# Nanobody replacements against a DUF1573 domain-containing protein

The target is a DUF1573 domain-containing protein from Sandaracinus amylolyticus: MKGMHRRAALLTVLALSLSASIAHADLVPSPPPLLTIRGQDSMVTTNTGAPTHAFFTLHNGGSVPVQVRIEALVCLLPNMRLPLTVRAVLVDSRDAGRTIAVAPGQDVPIEVLFDGLSEEAARGSSWSFELRADVRGERDGRVHATSTVRRGIRHPIRHAR

The starting nanobody, numbered sequentially rather than by an antibody scheme: QVQLQESGGGLVQPGGSLRLSCAASGSLSSDSVMGWYRQVPGKERELVATINDGGNAVFADSARGRFTISRGNAKNTVYLQMNNLKPEDTAVYYCWSFDFVVSWVRTWGQGTQVTVSS

Modelled complex:
């Protein structure tokens, strides 16, 4: 009887461990896309006005070409995430539209032009922008990253007599 | 997926008031924003006001103090009360929504005309 009880307890423990493993696997999110976005910090050199551009780099860490659709740009305010209107996405200073192809291992710097930053938010000296995109390719999914724009220190005026 | 229906636009004299309404059909999560943009012919759309699920709002400077925004979250409805209207408030007013959980795509209504005659 001793061996039967110990073996039955072992089987019960294994069954519970298997069930927990299955339940745990069900809670594990799908793997993220192999395309990543990195925010590029930047500066505006004007003393007034809102930033109108935010900068990011798309990196395809996968082995096949992917399509990246720019879905949203959001300004991160203390009490609100403010969705902005994307006017254009520039690659090499040209409007690339909202869907950008990224080859395996490629880095694609992008410049996102936008409207809709409120005048209140534009009075600051530092702004955080979250880019949200949808990736179609090797592993489909959504990706996001944050870029910071800061108002720069004014250059000394040595030529403006 | 979400469809927006504006109402309440029309013709009003300077100094008058209008109340715009926008109802969302379909599901918006508790982590969403709604608001209003406007477009004057020949100009780009500009933010008027936006409100999140917690009732925090952001306004354009031209609207602050004259306009208020409120949200009936149980009905997925946003309201823009516009007081002391001026001729420069003449525009097509667009309701919009953005859901941070379900969709990362801003949804626009068809617009409602507001005309402030001088």
């Amino acid at each position: 009887m001793k061996g039967m009880h110990r073996r039955a307890a072992l089987l019960t423990v294994l069954a519970l461990s298997l069930s927990a493993s299955i339940a745990h696997a069900d809670l594990v999110p799908s793997p993220p896309p192999l395309l990543t976005i990195r925010g590029q910090d930047s500066m505006v050199t004007t003393n007034t006005g809102a930033p109108t551009h935010a900068f990011f780099t798309l990196h395809n860490g996968g082995s096949v070409p992917v399509q990246v659709r720019i879905e949203a740009l959001v300004c991160l305010l203390p009490n609100m995430r403010l969705p902005l209107t994307v006017r254009a996405v520039l690659v090499d200073s040209r409007d690339a539209g909202r869907t950008i192809a990224v080859a395996p291992g490629q880095d694609v710097p992008i410049e996102v032009l936008f409207d809709g930053l409120s005048e209140e938010a534009a009075r600051g000296s530092s702004w955080s922008f979250e880019l949200r995109a949808d990736v179609r390719g090797e592993r489909d999914g959504r990706v996001h990253a944050t870029s910071t724009v800061r108002r720069g220190i004014r250059h000394p005026i040595r030529h403006a007599r | 997926q979400v469809q927006l229906q504006e109402s309440g636009g029309g013709l009003v004299q300077p100094g008058g008031s209008l109340r715009l309404s926008c109802a969302a059909s379909g599901s918006l999560s508790s982590d969403s924003v709604m608001g209003w943009y406007r477009q004057v012919p020949g100009k780009e759309r500009e933010l008027v006001a936006t409100i999140n699920d917690g009732g925090n709002a952001v306004f354009a400077d031209s609207a602050r103090g004259r306009f208020t925004i409120s949200r009936g979250n149980a009905k997925n409805t946003v309201y823009l009360q516009m007081n002391n209207l001026k001729p420069e408030d003449t525009a097509v007013y667009y309701c919009w929504s953005f859901d941070f959980v379900v969709s990362w795509v801003r949804t626009w209504g068809q617009g409602t005309q507001v005309t402030v005659s001088s």

Every structure and binding outcome described here is a computational prediction, not a measurement.

## Mutant 1

The starting nanobody, our first baseline, receives Phe100→Trp and Arg106→Gln in CDR3. Phe100 rests against target Val74, Arg81 and Pro83, while Arg106 touches Pro83 and hydrogen-bonds to the backbone of Pro83 and Leu84.

The pair is expected to lower affinity. No reliable binding geometry emerges, and either added bulk at 100 or shorter reach at 106 could be responsible.

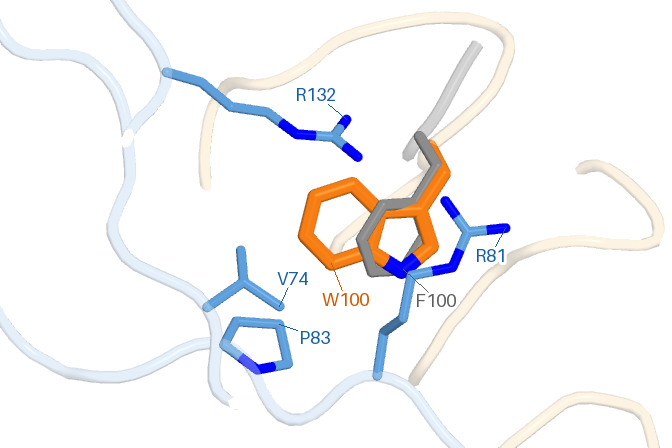
Phe100→Trp near target Val74, Arg81 and Pro83, with the old side chain gray, the new one orange and target residues blue. In every panel, a dashed line is a polar contact in that particular model; the text counts only contacts that most of the models share.

## Mutant 2

Trp104→Asp replaces a CDR3 ring lying against target Arg132 and Arg142.

Relative to the baseline, predicted binding deteriorates, and the nanobody's placement becomes uncertain. Aspartate complements arginine's charge, but that apparently cannot replace a broad aromatic surface.

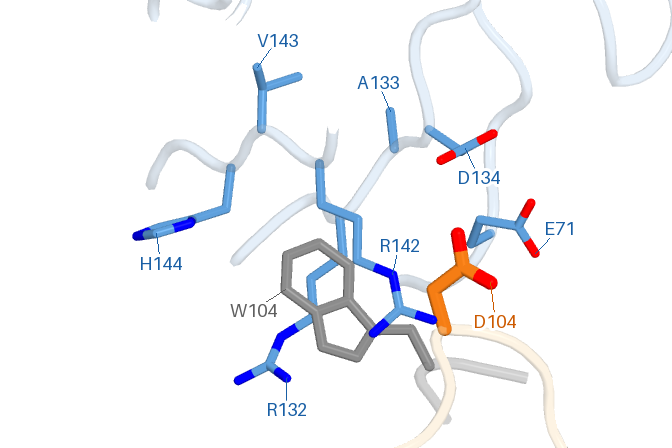
Trp104→Asp laid onto the baseline pose, near target Arg132 and Arg142.

## Mutant 3

Asn56→Leu and Val58→Trp in CDR2 accompany Phe100→Trp. Asn56 hydrogen-bonds to the backbone of target Asn79, Val58 touches Met80, and Phe100 covers Val74, Arg81 and Pro83.

This mutant is predicted to associate less readily than the baseline, with no dependable pose. Two large rings may crowd the interface, although their effects cannot be separated from leucine's.

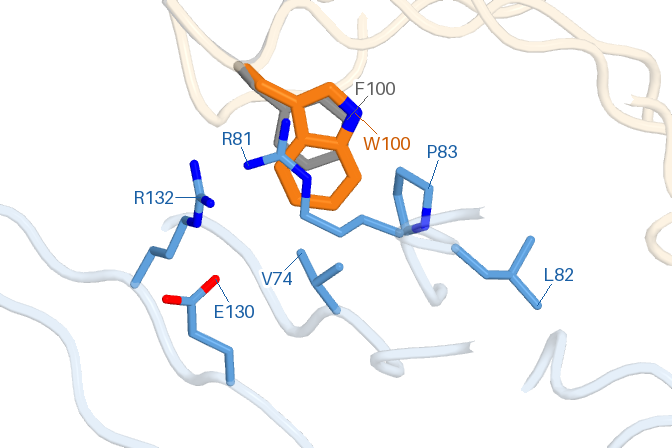
Phe100→Trp laid onto the baseline pose, near target Val74, Arg81 and Pro83.

## Mutant 4

Trp96→Ile changes a CDR3 residue that leans on target Pro83.

When it is modeled, the complex is destabilized and its arrangement is unclear. Aromatic faces pack well against proline, and the smaller, branched isoleucine probably covers it poorly.

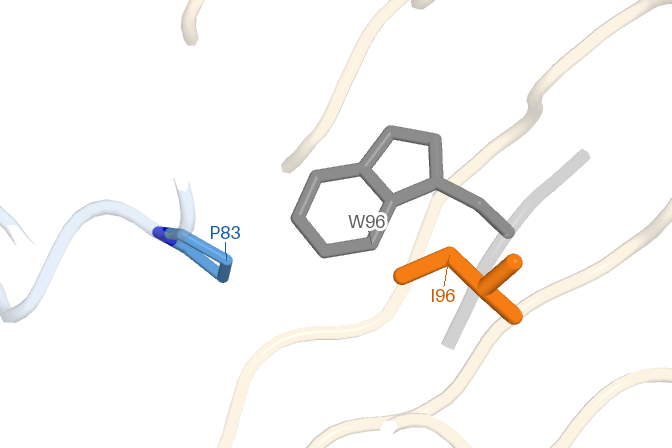
Trp96→Ile beside target Pro83.

## Mutant 5

Val33→Trp in CDR1 is paired with Val102→Gln in CDR3. Val33 contacts target Pro83, whereas Val102 only grazes Arg142.

Under these replacements, the predicted interface becomes weaker and has no settled geometry. Tryptophan may be too large for valine's space, though glutamine could also contribute.

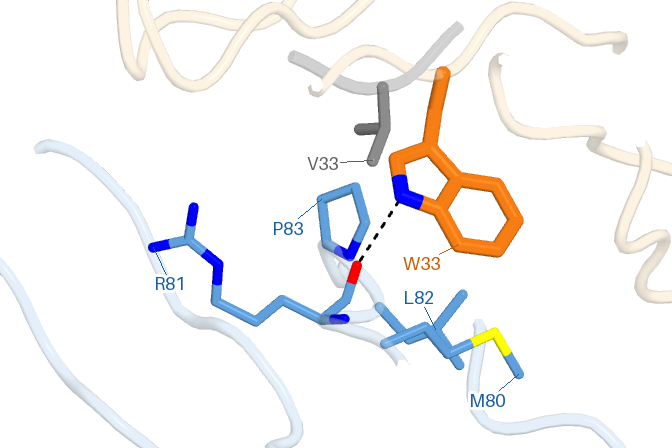
Val33→Trp near target Met80, Arg81, Leu82 and Pro83.

## Mutant 6

Phe98→Lys alters a CDR3 residue seated on target Ala72 and Pro83.

The replacement is expected to reduce affinity, and the nanobody cannot be placed reliably. A flexible, charged chain is probably a poor substitute for a ring on this nonpolar patch.

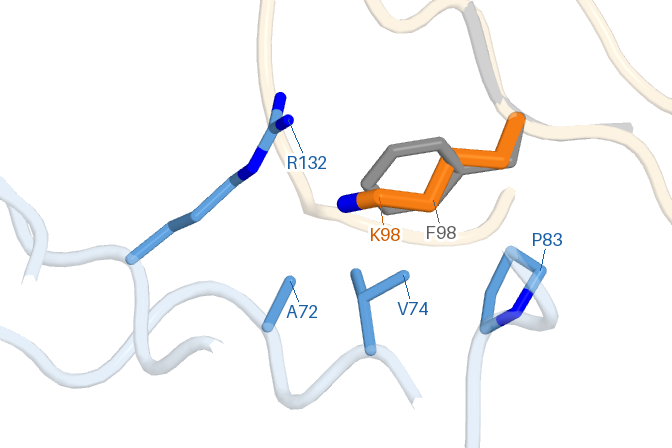
Phe98→Lys laid onto the baseline pose, near target Ala72, Val74, Pro83 and Arg132.

## Mutant 7

Phe100→Tyr adds a hydroxyl to the ring contacting target Val74, Arg81 and Pro83.

Computed binding falls below the baseline, without a trustworthy pose. Even this small polar addition may fit the site less comfortably than plain phenylalanine.

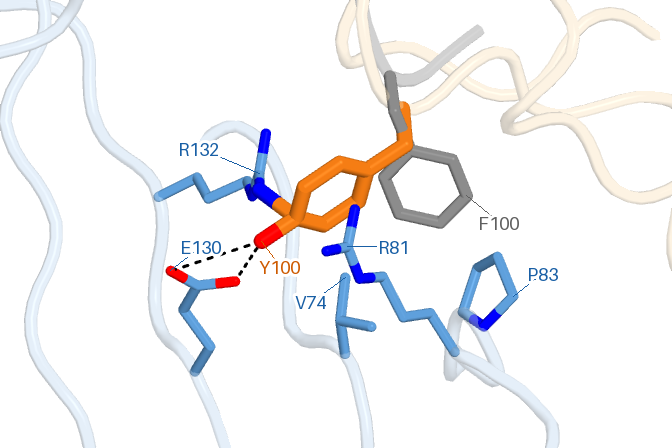
Phe100→Tyr near target Val74, Arg81, Pro83 and Glu130.

## Mutant 8

Thr50→Met in CDR2 joins Phe98→Glu. Thr50 lies against target Met80 and Leu82, and Phe98 against Ala72 and Pro83.

The mutant is predicted to associate less readily, and its docking is ambiguous. Like lysine, glutamate puts charge on a nonpolar patch, which may suffice to explain the loss. Methionine's own effect remains unknown.

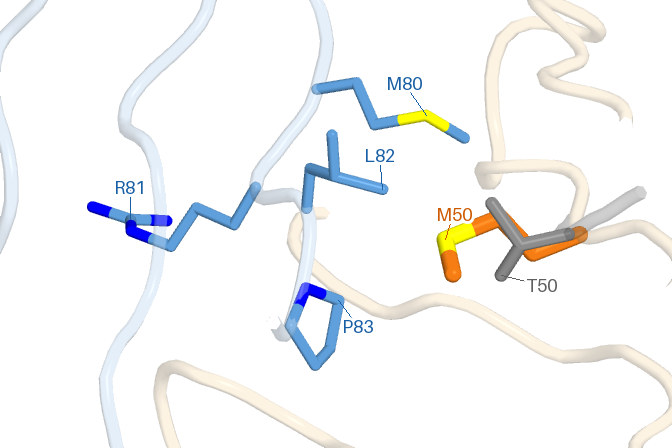
Thr50→Met near target Met80 and Leu82.

## Mutant 9

Ile51→Asp and Asn56→Thr in CDR2 come with Ser103→Asn in CDR3. Asn56 bonds to the backbone of target Asn79, while Ile51 and Ser103 only brush Met80 and Arg142, respectively.

In the model, the complex is destabilized and no clear pose appears. Position 51 usually faces into an antibody's fold, where charge is costly, but any of the three could matter.

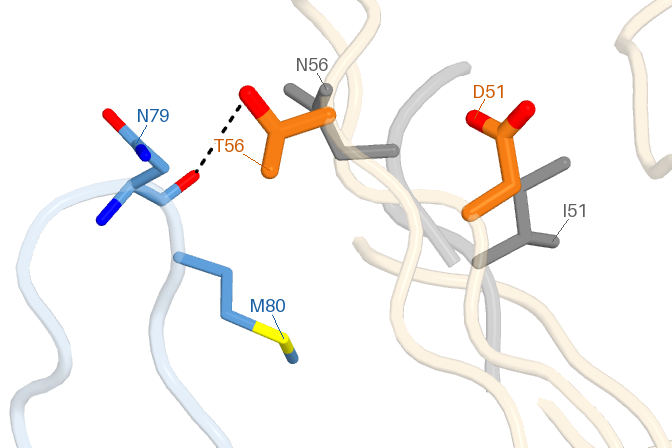
Asn56→Thr and Ile51→Asp near target Asn79 and Met80.

## Mutant 10

Ala57→Tyr in CDR2 is combined with Phe100→Asp and Ser103→Trp. Ala57 skims target Met80, Ser103 skims Arg142, and Phe100 sits on Val74, Arg81 and Pro83.

The predicted interface becomes weaker and poorly defined. Losing the ring at 100 is a plausible cause, although two bulky additions complicate that reading.

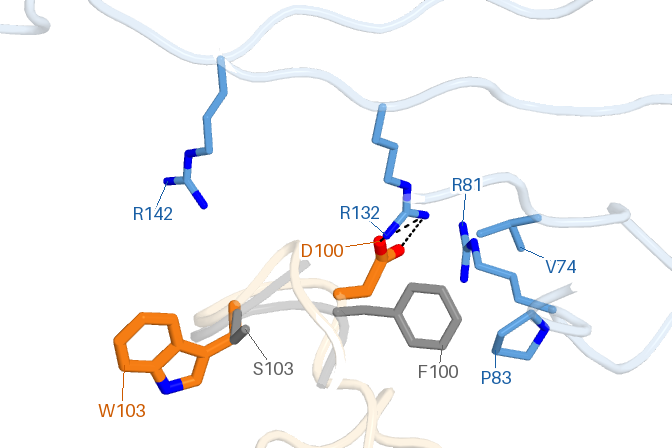
Phe100→Asp and Ser103→Trp near target Val74, Arg81, Pro83 and Arg142.

## Mutant 11

Asn56→Phe replaces the CDR2 side chain that hydrogen-bonds to the backbone of target Asn79.

The replacement is expected to raise affinity, and this mutant becomes the baseline. Phe56 lies against target Asn79 and Met80, so its packing apparently outweighs the lost bond. Elsewhere, binder Leu47 reaches target Ser118 and binder Trp104 reaches Ala72, though binder Arg64 also approaches the like-charged Arg123.

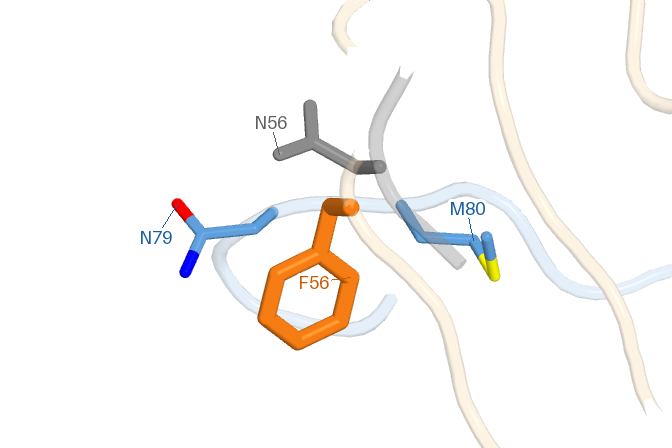
Asn56→Phe beside target Asn79 and Met80.

## Mutant 12

Phe56→Leu and Arg106→Gln are applied together. Phe56 covers target Asn79 and Met80, and Arg106 hydrogen-bonds to the backbone of Pro83.

Relative to the baseline, predicted binding deteriorates sharply, leaving no credible pose. Both side chains shrink and may lose their hold on the target, but neither is tested alone.

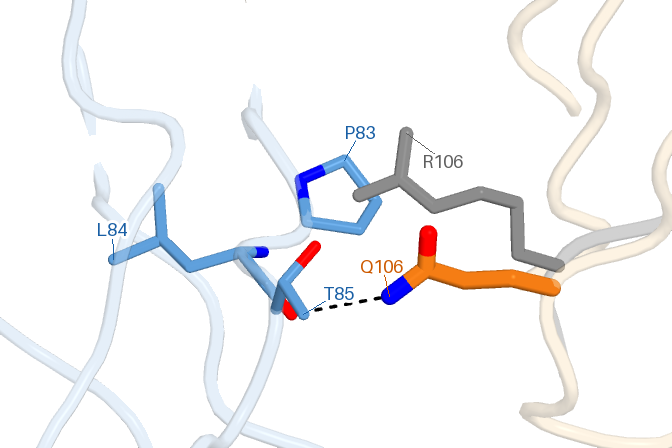
Arg106→Gln near target Pro83, Leu84 and Thr85.

## Mutant 13

Val33→Thr swaps a methyl for a hydroxyl where CDR1 meets target Pro83.

This mutant is predicted to associate less readily than the baseline. Thr33 still touches Pro83, but binder Trp104 leaves target Ala72, and binder Arg64 moves away from Arg123. With shape nearly unchanged, polarity beside the proline is the likely cost.

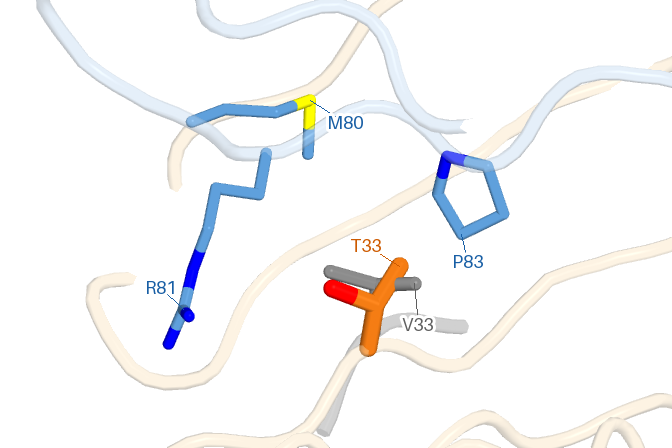
Val33→Thr near target Met80, Arg81 and Pro83.

## Mutant 14

Val58→Ile, Phe100→Tyr and Ser103→Thr are all conservative. Val58 touches target Met80, Phe100 meets Val74, Arg81 and Pro83, and Ser103 lightly contacts Arg132.

When they are modeled, the complex is destabilized. Ile58 keeps Met80, and Thr103 grazes Arg142. Tyr100 retains Val74 and Arg81, packs against Arg132 and hydrogen-bonds to Glu130 and Arg132, but leaves Pro83. Binder Val33 also loses Pro83, and binder Trp104 loses Glu130. The new bonds may not repay the lost packing.

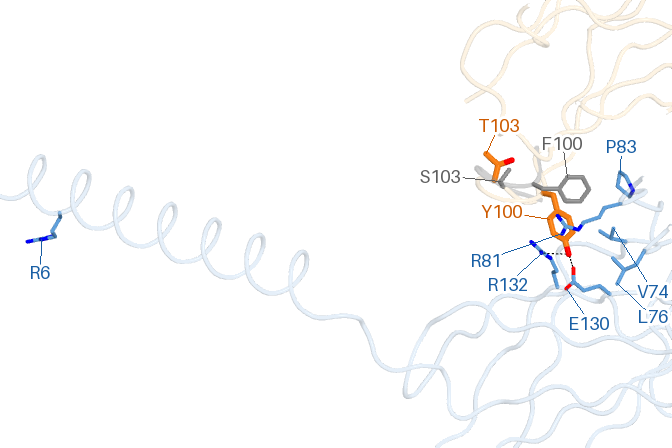
Phe100→Tyr and Ser103→Thr near target Val74, Arg81, Pro83, Glu130 and Arg132.

## Mutant 15

Phe100→Trp, now alone, enlarges the ring over target Val74, Arg81 and Pro83.

The predicted interface becomes much weaker, with no convincing placement. The site seems to suit phenylalanine's size and shape, and tryptophan may account for much of the loss in mutants 1 and 3.

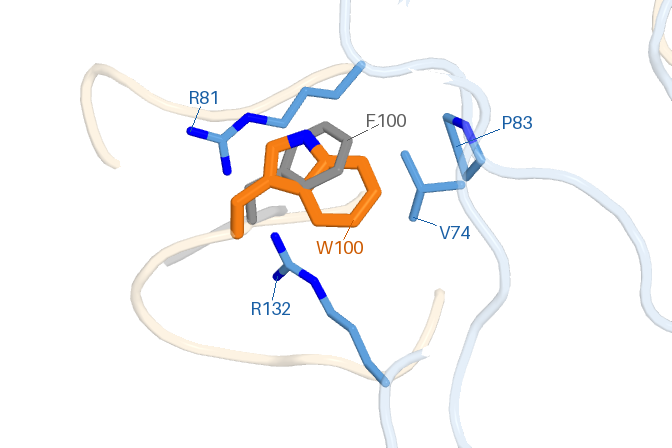
Phe100→Trp beside target Val74, Arg81, Pro83 and Arg132.

## Mutant 16

Val101→Leu and Arg106→Phe both change CDR3. Val101 has no consistent target contact, while Arg106 bonds to the backbone of target Pro83.

The pair is expected to raise affinity, and both replacements enter the baseline alongside Phe56. Phe106 rests on target Pro83 and Leu84, whereas Leu101 makes no lasting contact. Aromatic packing is the likelier explanation, but an indirect effect of leucine cannot be excluded.

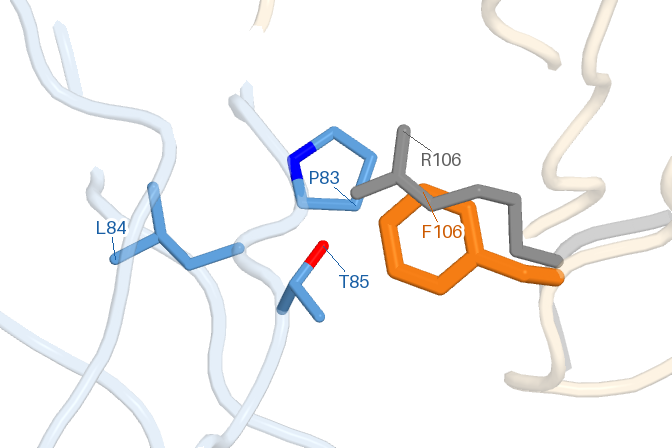
Arg106→Phe near target Pro83, Leu84 and Thr85.

## Mutant 17

Phe56→Asn restores the original CDR2 residue, together with Val102→Arg and Val105→Gly in CDR3. Phe56 lies on target Asn79 and Met80, and neither valine contacts the target consistently.

Relative to the baseline, predicted binding improves greatly, and all three replacements are kept. Asn56 regains its bond to the Asn79 backbone, while Arg102 and Gly105 form no persistent contacts. Binder Arg45 and Ser103 gain backbone hydrogen bonds to target Arg87 and Arg132, respectively. Binder Phe98 reaches Arg132, and Phe106 releases Leu84. CDR3 may be settling differently, but the contacts do not reveal which replacement is responsible.

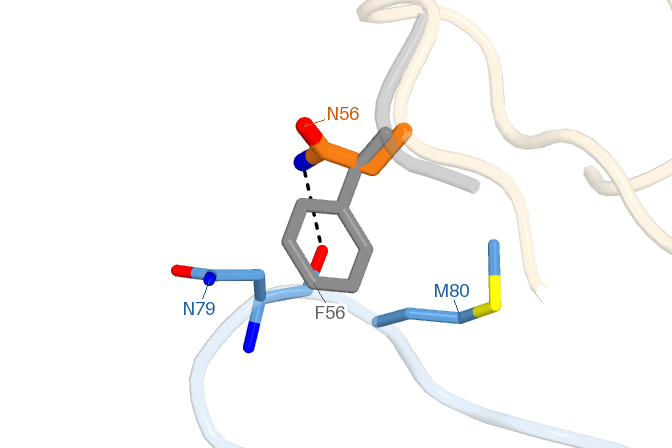
Phe56→Asn beside target Asn79 and Met80.

## The resulting design

Mutant 17 is the best overall, with a confidently modeled interface and far better predicted binding than the start. It differs by Val101→Leu, Val102→Arg, Val105→Gly and Arg106→Phe.

Its sequence: QVQLQESGGGLVQPGGSLRLSCAASGSLSSDSVMGWYRQVPGKERELVATINDGGNAVFADSARGRFTISRGNAKNTVYLQMNNLKPEDTAVYYCWSFDFLRSWGFTWGQGTQVTVSS

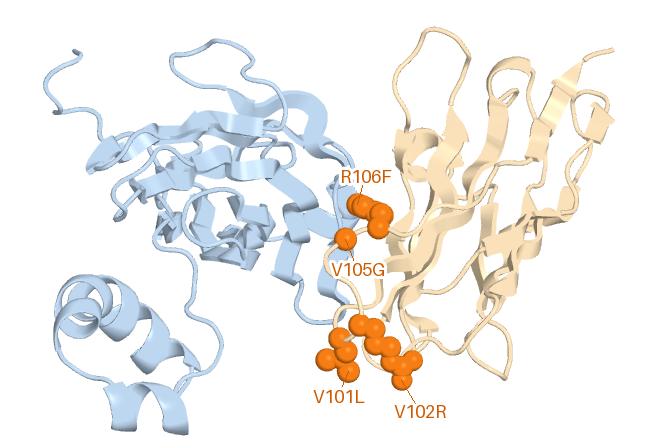
The whole final complex, with the target pale blue, the binder pale orange and side chains that differ from the start as orange spheres.

## What the predictions favor

The predictions favor nonpolar cover for the strand around target Pro83, supplied by binder Val33, Trp96, Phe98, Phe100 and Phe106. They also favor tryptophan at binder position 104, which in the final model packs against target Glu71, Arg132 and Arg142 through His144, and hydrogen-bonds to Arg132, Ala133 and Asp134.

Binder Thr50, Asn52 and Val58 surround target Met80, while position 56 accommodates either hydrogen-bonding asparagine or aromatic phenylalanine. Salt bridges join binder Asp31, Glu44 and Arg64 to target Arg81, Arg87 and Glu120, respectively, though their importance is untested. Binder positions 101, 102 and 105 may help through loop shape, since they lack steady contacts.

The predictions argue against charge at binder position 98, aspartate at 104, isoleucine at 96, threonine at 33, and even close aromatic relatives of phenylalanine at 100.